Mutating an antibody Fv against a MoaD/ThiS family protein

Target, a MoaD/ThiS family protein from Actinomycetota: MATVRIPPPLRSETAGEPEIAASGETVRGVLGDVAARFPALGRQVMSEGEVARFVNVYVGGEDIRTLSGLDTPVEEGTTIILLPAVAGGLD

Starting Fv, numbered sequentially along each chain: VH: QVQLEQSGAEVKKPGSSVKVSCKASGPIGIIILFSWVRQAPGQGLEWMGRIILDYGKANYAQKFQGRVTFTADKSTATSYMELRSLKSEDTAVYYCARRDFFEDDRIIDVWGLGTTVTVSS VL: DIVMTQSPLSLPVIPGEPASISCRSSQSFDSGNPFQFIDWYLQKPGQSPQLLIYLASYRASGVPDRFSGSGSGTDFTLTISRVEAEDVGVYYCLQDLGGSSQTFGGGTKLEIK

The two are predicted to dock like this:
């Protein structure tokens, strides 16, 4: 199981929960599990099969765009962090 | 406990360049932004751009495109702002600011004391 | 070009009274974007700016709860529920519409009468 950390502006979609547990072997799989259980959150985090442009995704303190993107492996006990893209990211 | 130390005041002639440093100390978040902002005497704040420390990617305000370069050194937690082809209207206090995002929802936003750059003949 | 218009330019307040500062953007954030990238800063006399509010409505660490932010789209407000003498200075809003450019408002000077 992985843990997904939800940024404060999106927590209305998870009944106020700051973290949710999710399953998947990759970031894509984990976010897919999140989207299946929380459809509104999924629409805000994912757009057209990609991470929404105003969201950044971090694993192990690193932006997944510097790793393997959505195909980045996720191990047991991994925390995935969703943050607002206030920095403009790599785009 | 994040603190920023900026390099000292500079007096420059028109047409020259200036390079201001900004060194951060203290705890490090998962995203580290250095922003550069200037304030001319008696004026408001003017955003110059930012650099993301981890990948060294900089974004510049359109006004400064081609004249400014930001760099960052991860090993010393230092950002540099170089402004070229100086004019008298570049006389200002130049601030660096650092924003860190932490896993526990903390946002740390800290500003340096500013570096006065005076451009005069 | 994004223009951020602050009002009023000068705001004299009696200590203990509320204050409101407006910031209007010439462009709106995208429809469906849950993040309103508006920051509010205070620059006290002789000091560097300090962050008060980020994402339009979230207080920065250590900021008293008498400060609040609200708004969406093009209209944003900073509210001080009860002004104290230490709140004097110039307030700036800052907007980031796409990560590659940010724009400060012109500033609002808060003064004690």

All structures and binding outcomes here are computed predictions, and none comes from an experiment.

Variant 1. Do heavy R50I, light F35W and light G99I reduce affinity relative to the starting design, the first incumbent?

Result: Yes, they reduce predicted affinity. In the incumbent, heavy R50 hydrogen-bonds to the backbone of target V86 and A87, light F35 nestles among target P7, P9, L10, F54 and P84, and light G99 grazes target A87 and G88. The variant cannot be placed reliably, so its contacts offer no explanation.

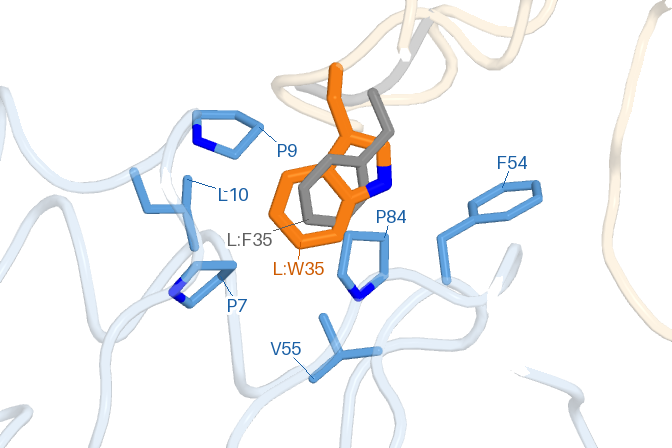
Light F35W beside target P7, P9, L10, F54 and P84, with the old side chain gray, the new one orange and target residues blue. The close-ups each come from a single predicted structure, whose polar contacts are dashed; the description keeps to bonds found in a majority of the models.

Variant 2. Are heavy I30L, I31Q and E103D likely to make the binder stickier?

Result: Yes, it is predicted to be far stickier and becomes the incumbent. Heavy L30 keeps target G61, I81 and L83 and adds target Y58. Heavy Q31 still lies against target Y58 and L83, but also hydrogen-bonds to target N56 and Y58, which isoleucine's side chain cannot do. Heavy D103 keeps a backbone hydrogen bond to target R5 while leaving target I81. The new polar bonds plausibly help, though no mutation is tested alone.

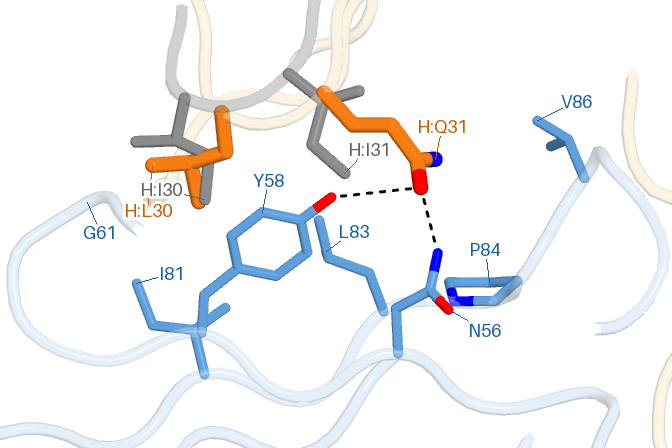
Heavy I31Q and I30L beside target N56, Y58, G61, I81 and L83.

Variant 3. Is the variant with heavy L33K, N59F and F101R plus light Y58T a stronger binder than the incumbent?

Result: No, it is predicted to be weaker. Charged side chains at heavy 33 and 101 abandon nonpolar target V86, and light T58 keeps target P8 but loses P9. Heavy F59 gains target L90, yet the binder shifts and heavy Q31 loses its bond to target N56. Poorer coverage of nonpolar surface may be the cost.

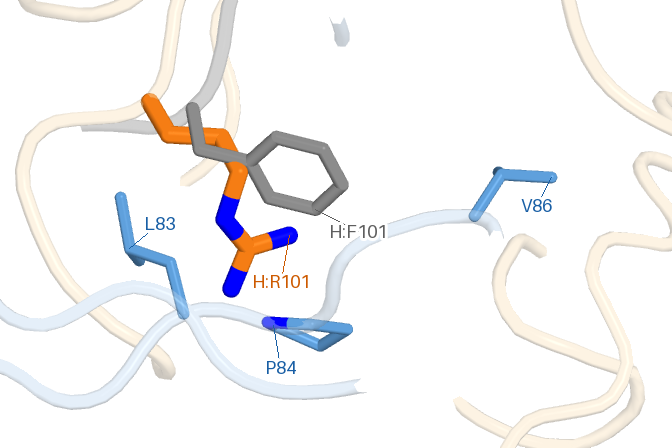
Heavy F101R beside target L83, P84 and V86.

Variant 4. Would heavy K57R with light F35L hurt the binder's grip?

Result: Yes, modelled binding weakens greatly. Light L35 retains target P9, F54 and P84 but misses P7 and L10, and the binder shifts. Heavy 57 only brushes the target with either side chain, so losing the aromatic ring is the likelier cause.

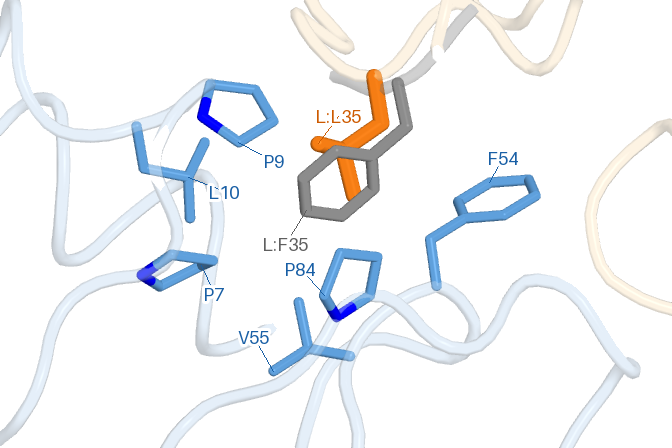
Light F35L beside target P7, P9, L10, F54 and P84.

Variant 5. Does heavy D105P with light G98A and G99D weaken or strengthen the association?

Result: It weakens the predicted association. Proline removes the salt bridges from heavy D105 to target R5 and R11, and light D99 finds no lasting partner. Light A98 reaches target F54 and heavy D103 pairs with target R5, but these gains apparently fall short.

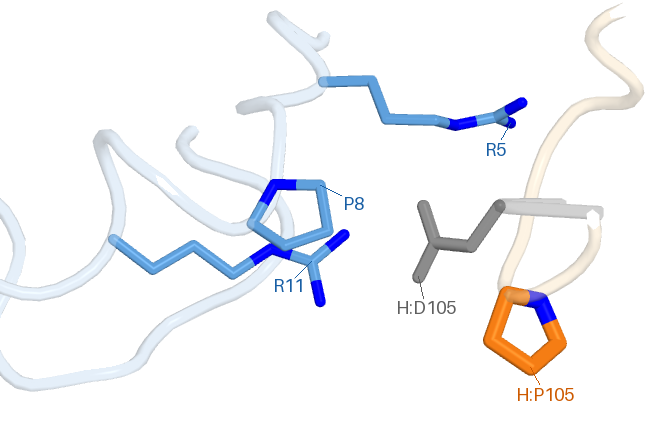
Heavy D105P beside target R5, P8 and R11.

Variant 6. Do heavy Y55V and light Y58G reduce the binder's affinity?

Result: Yes, computed affinity falls. In the incumbent, heavy Y55 hydrogen-bonds to target D63 and leans on target T66 and L90, while light Y58 covers target P8 and P9. Neither replacement stays in touch with the target, probably because both are too short.

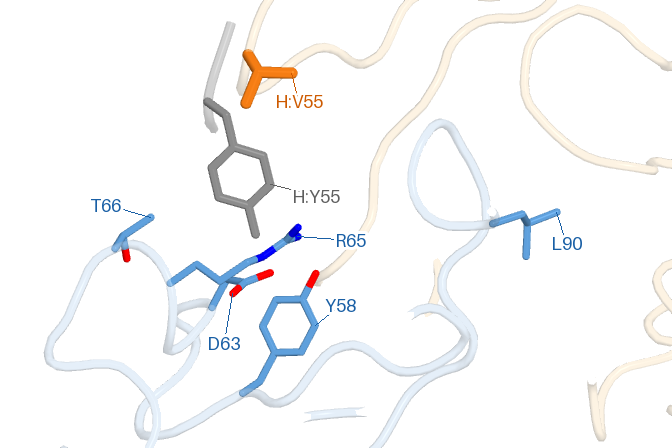
Heavy Y55V beside target D63, T66 and L90.

Variant 7. Are heavy L30I, heavy R50P and light L55S likely to make the binder stickier?

Result: No, it is expected to be less sticky. Restoring isoleucine at heavy 30 gives up target G61 and L83. Heavy P50 still touches target A87 but lacks arginine's hydrogen bond to the target V86 backbone, and light S55 lets go of target P9. Any of these losses could contribute.

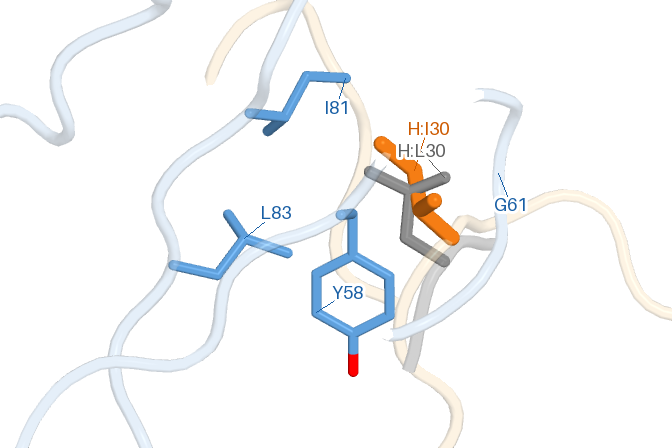
Heavy L30I beside target Y58, G61, I81 and L83.

Variant 8. Is the variant with heavy L30H, I52Y and D105M plus light P34H a stronger binder than the incumbent?

Result: No, it is predicted to be much weaker. Heavy H30 retains only target G61, and heavy Y52 merely skims target A87 to L90. Heavy M105 exchanges salt bridges for packing around target P7 to P9, L83 and P84. Light H34 hydrogen-bonds to target E13 and Q44 but leaves L10 and F54. The new contacts seem poor substitutes for the old charge pairing and hydrophobic fit.

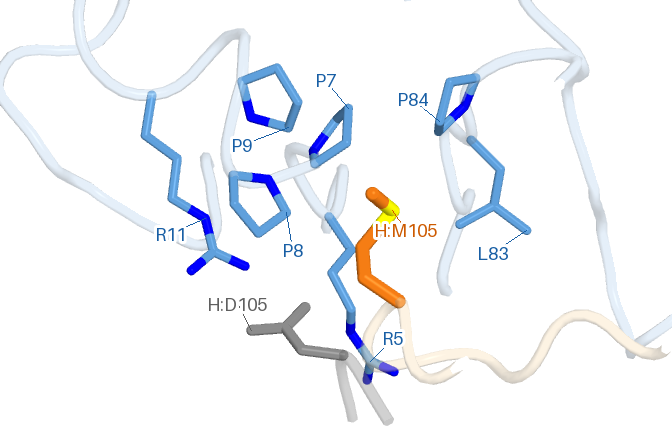
Heavy D105M beside target R5, P7, P8, P9, R11, L83 and P84.

Variant 9. Does heavy Q31F with light F37Y and G99Y weaken or strengthen the association?

Result: It sharply weakens the modelled association. Heavy F31 lacks the amide that bonds to target N56 and Y58. Light Y37 adds a hydroxyl where phenylalanine meets target P84 and V86, and light Y99 adds bulk near target A87. No dependable bound arrangement emerges, so these remain possible causes only.

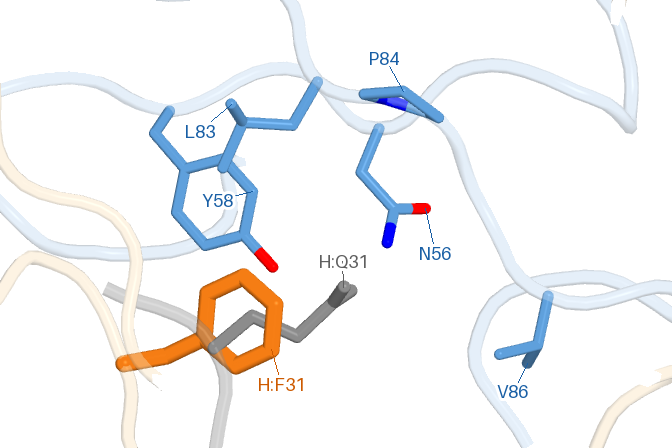
Heavy Q31F beside target N56, Y58 and L83.

Variant 10. Would heavy I52D with heavy D104T hurt the binder's grip?

Result: No, the predicted grip improves, making this the incumbent. Where heavy D104 hardly reaches target R5, threonine rests against target R5, I6 and P7 and hydrogen-bonds to R11. Its mix of methyl and hydroxyl groups may suit this partly polar patch. Heavy D103 takes over the salt bridge to target R5 from heavy D105. The gain comes even though heavy 52 leaves target L90 and heavy R50 loses its bond to target V86.

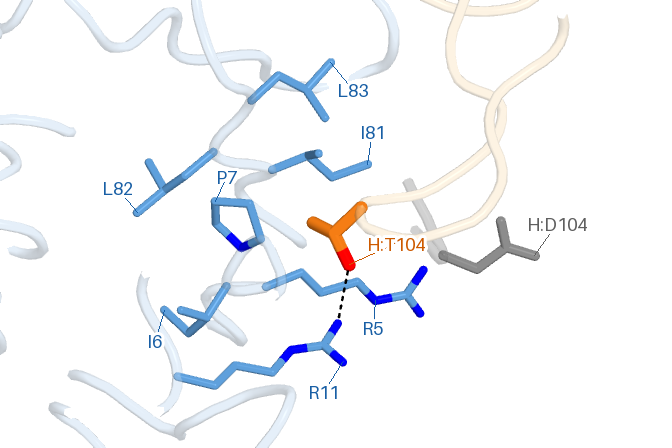
Heavy D104T beside target R5, I6, P7 and R11, with the old binder superimposed on the new pose.

Variant 11. Do light S31P, A56V and Q102A reduce the binder's affinity?

Result: No, they raise predicted affinity and pass into the new incumbent. None of these positions holds a lasting target contact before or after. Elsewhere, heavy F101 gains target P84 and light D30 gains target F54. An indirect effect on loop shape is possible, but the contacts do not establish one.

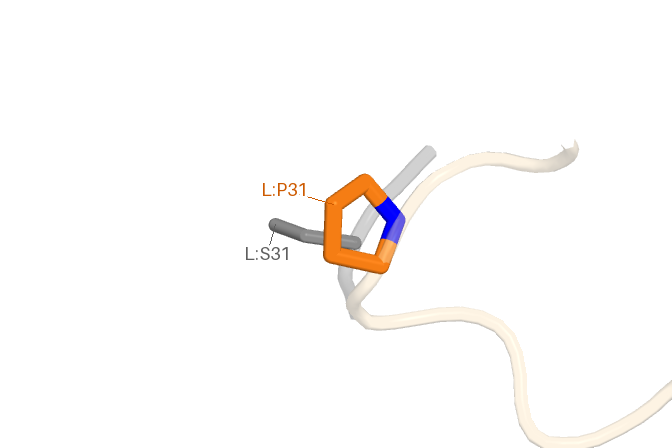
Light S31P, with no target residue near enough to show.

Variant 12. Are heavy L30V, heavy F101R and light Y58M likely to make the binder stickier?

Result: No, it is predicted to be less sticky. The shorter heavy V30 misses target I81 and L83, light M58 misses target P9, and heavy Q31 loses its bond to target N56. Heavy R101 still meets target L83 and P84, although a charge may suit them less well than a phenyl ring.

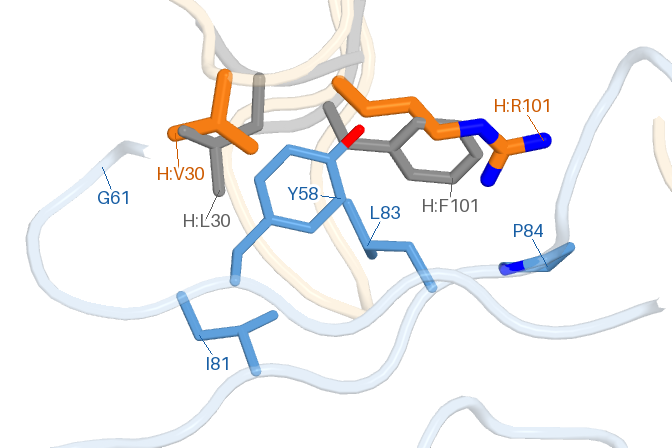
Heavy L30V and F101R beside target Y58, G61, I81, L83 and P84.

Variant 13. Is the variant with heavy I108V plus light D30P, G32S and Q36K a stronger binder than the incumbent?

Result: Yes, it is computed to be stronger and takes over as incumbent. Light P30 stays against target F54 while giving up the salt bridge to target R53, which therefore appears dispensable. Light 32 still just grazes target F54, and heavy 108 and light 36 remain without stable partners. The benefit may be indirect: heavy Q31 picks up a hydrogen bond to target Y58, heavy L33 meets target V86, and light P34 meets target Q44, although heavy L30 leaves target L83 and heavy Y55 leaves target T66.

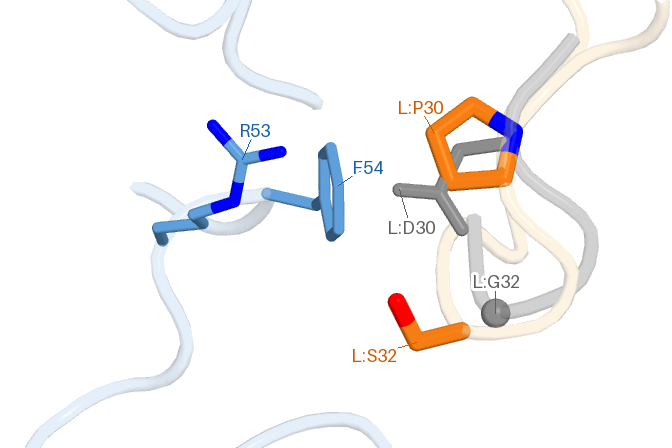
Light D30P and G32S beside target R53 and F54.

Variant 14. Would heavy Q31R, heavy D103H and light N33T hurt the binder's grip?

Result: Yes, predicted binding weakens severely. Heavy R31 forfeits glutamine's hydrogen bonds to target N56, Y58 and the P84 backbone, and brings a positive charge near target R65. Heavy H103 loses the salt bridge to target R5, whereas light T33 preserves contact with target F54. Lost polar pairing and charge repulsion are plausible causes.

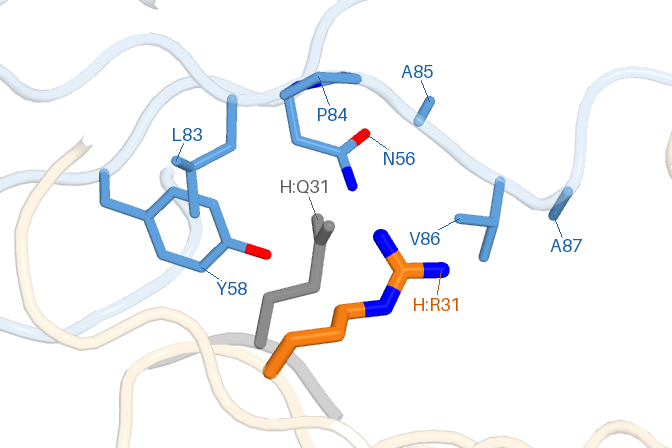
Heavy Q31R beside target N56, Y58, L83 and P84.

Variant 15. Do heavy L30K and D103F with light P34M and G98Y weaken or strengthen the association?

Result: They greatly weaken the computed association. Lysine puts a charge where heavy L30 meets target Y58, G61 and I81, and heavy F103 cannot form a salt bridge with target R5. Light 34 loses the rigid ring lying against target L10, Q44 and F54, and light 98 grows bulky near target V86 and A87. The modelled complex is too uncertain to show which change matters.

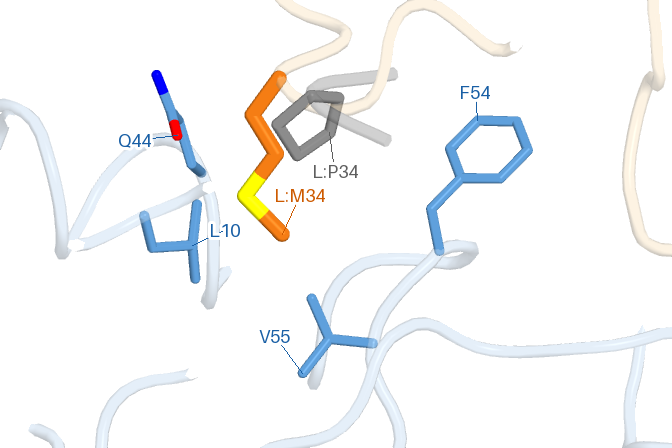
Light P34M beside target L10, Q44 and F54.

Variant 16. Do light N33K, L55F and Y58S reduce the binder's affinity?

Result: Yes, predicted affinity drops steeply. Light K33 adds target L90, and light F55 settles more firmly on target P9 and P84. However, light S58 only brushes target P8, light P34 leaves target L10, light F37 leaves target A85, and light G99 loses its backbone hydrogen bond with target A87. Together these losses appear to outweigh the gains.

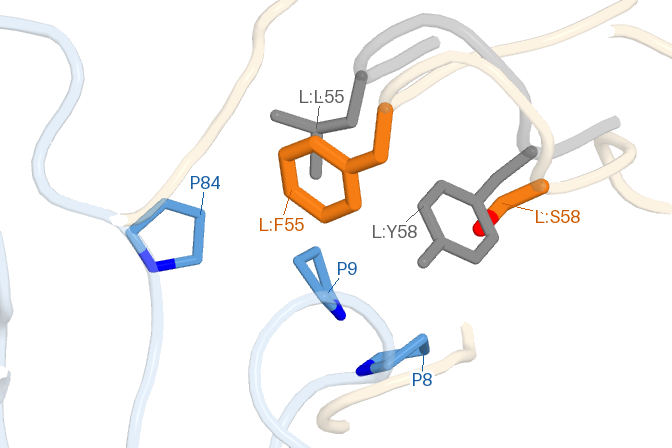
Light L55F and Y58S beside target P8, P9 and P84.

The best design overall is variant 13, predicted to bind far better than the start and with a confidently modelled interface. It carries heavy I30L, I31Q, I52D, E103D, D104T and I108V, with light D30P, S31P, G32S, Q36K, A56V and Q102A.

Final sequence: VH: QVQLEQSGAEVKKPGSSVKVSCKASGPIGLQILFSWVRQAPGQGLEWMGRIDLDYGKANYAQKFQGRVTFTADKSTATSYMELRSLKSEDTAVYYCARRDFFDTDRIVDVWGLGTTVTVSS VL: DIVMTQSPLSLPVIPGEPASISCRSSQSFPPSNPFKFIDWYLQKPGQSPQLLIYLVSYRASGVPDRFSGSGSGTDFTLTISRVEAEDVGVYYCLQDLGGSSATFGGGTKLEIK

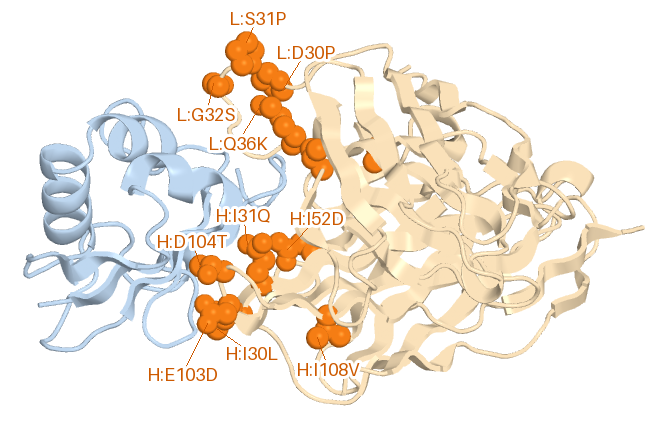
The final complex, with the target pale blue, the binder pale orange and side chains that differ from the start as orange spheres.

Because the mutations come in groups, preferences at single positions are inferences. On the heavy chain, the predictions favor leucine at 30 against target Y58, G61 and I81, and a neutral hydrogen-bonding glutamine at 31 for target N56, Y58 and the P84 backbone. Hydrophobic heavy L33 and F101 cover target L83, P84 and V86, while heavy Y55 meets target L90. Target R5 and R11 are best matched by aspartates at heavy 103 and 105, with threonine between them.

On the light chain, the predictions favor rings against nonpolar surface: P30 and P34 at target F54, F35 among target P7, P9, L10, F54 and P84, F37 along target P84 to V86, and light Y58 over target P8 and P9. They disfavor variants that put positive charge at heavy 30, 31, 33 or 101, remove the acids at heavy 103 or 105, replace light F35 or Y58, or enlarge the glycines at light 98 and 99.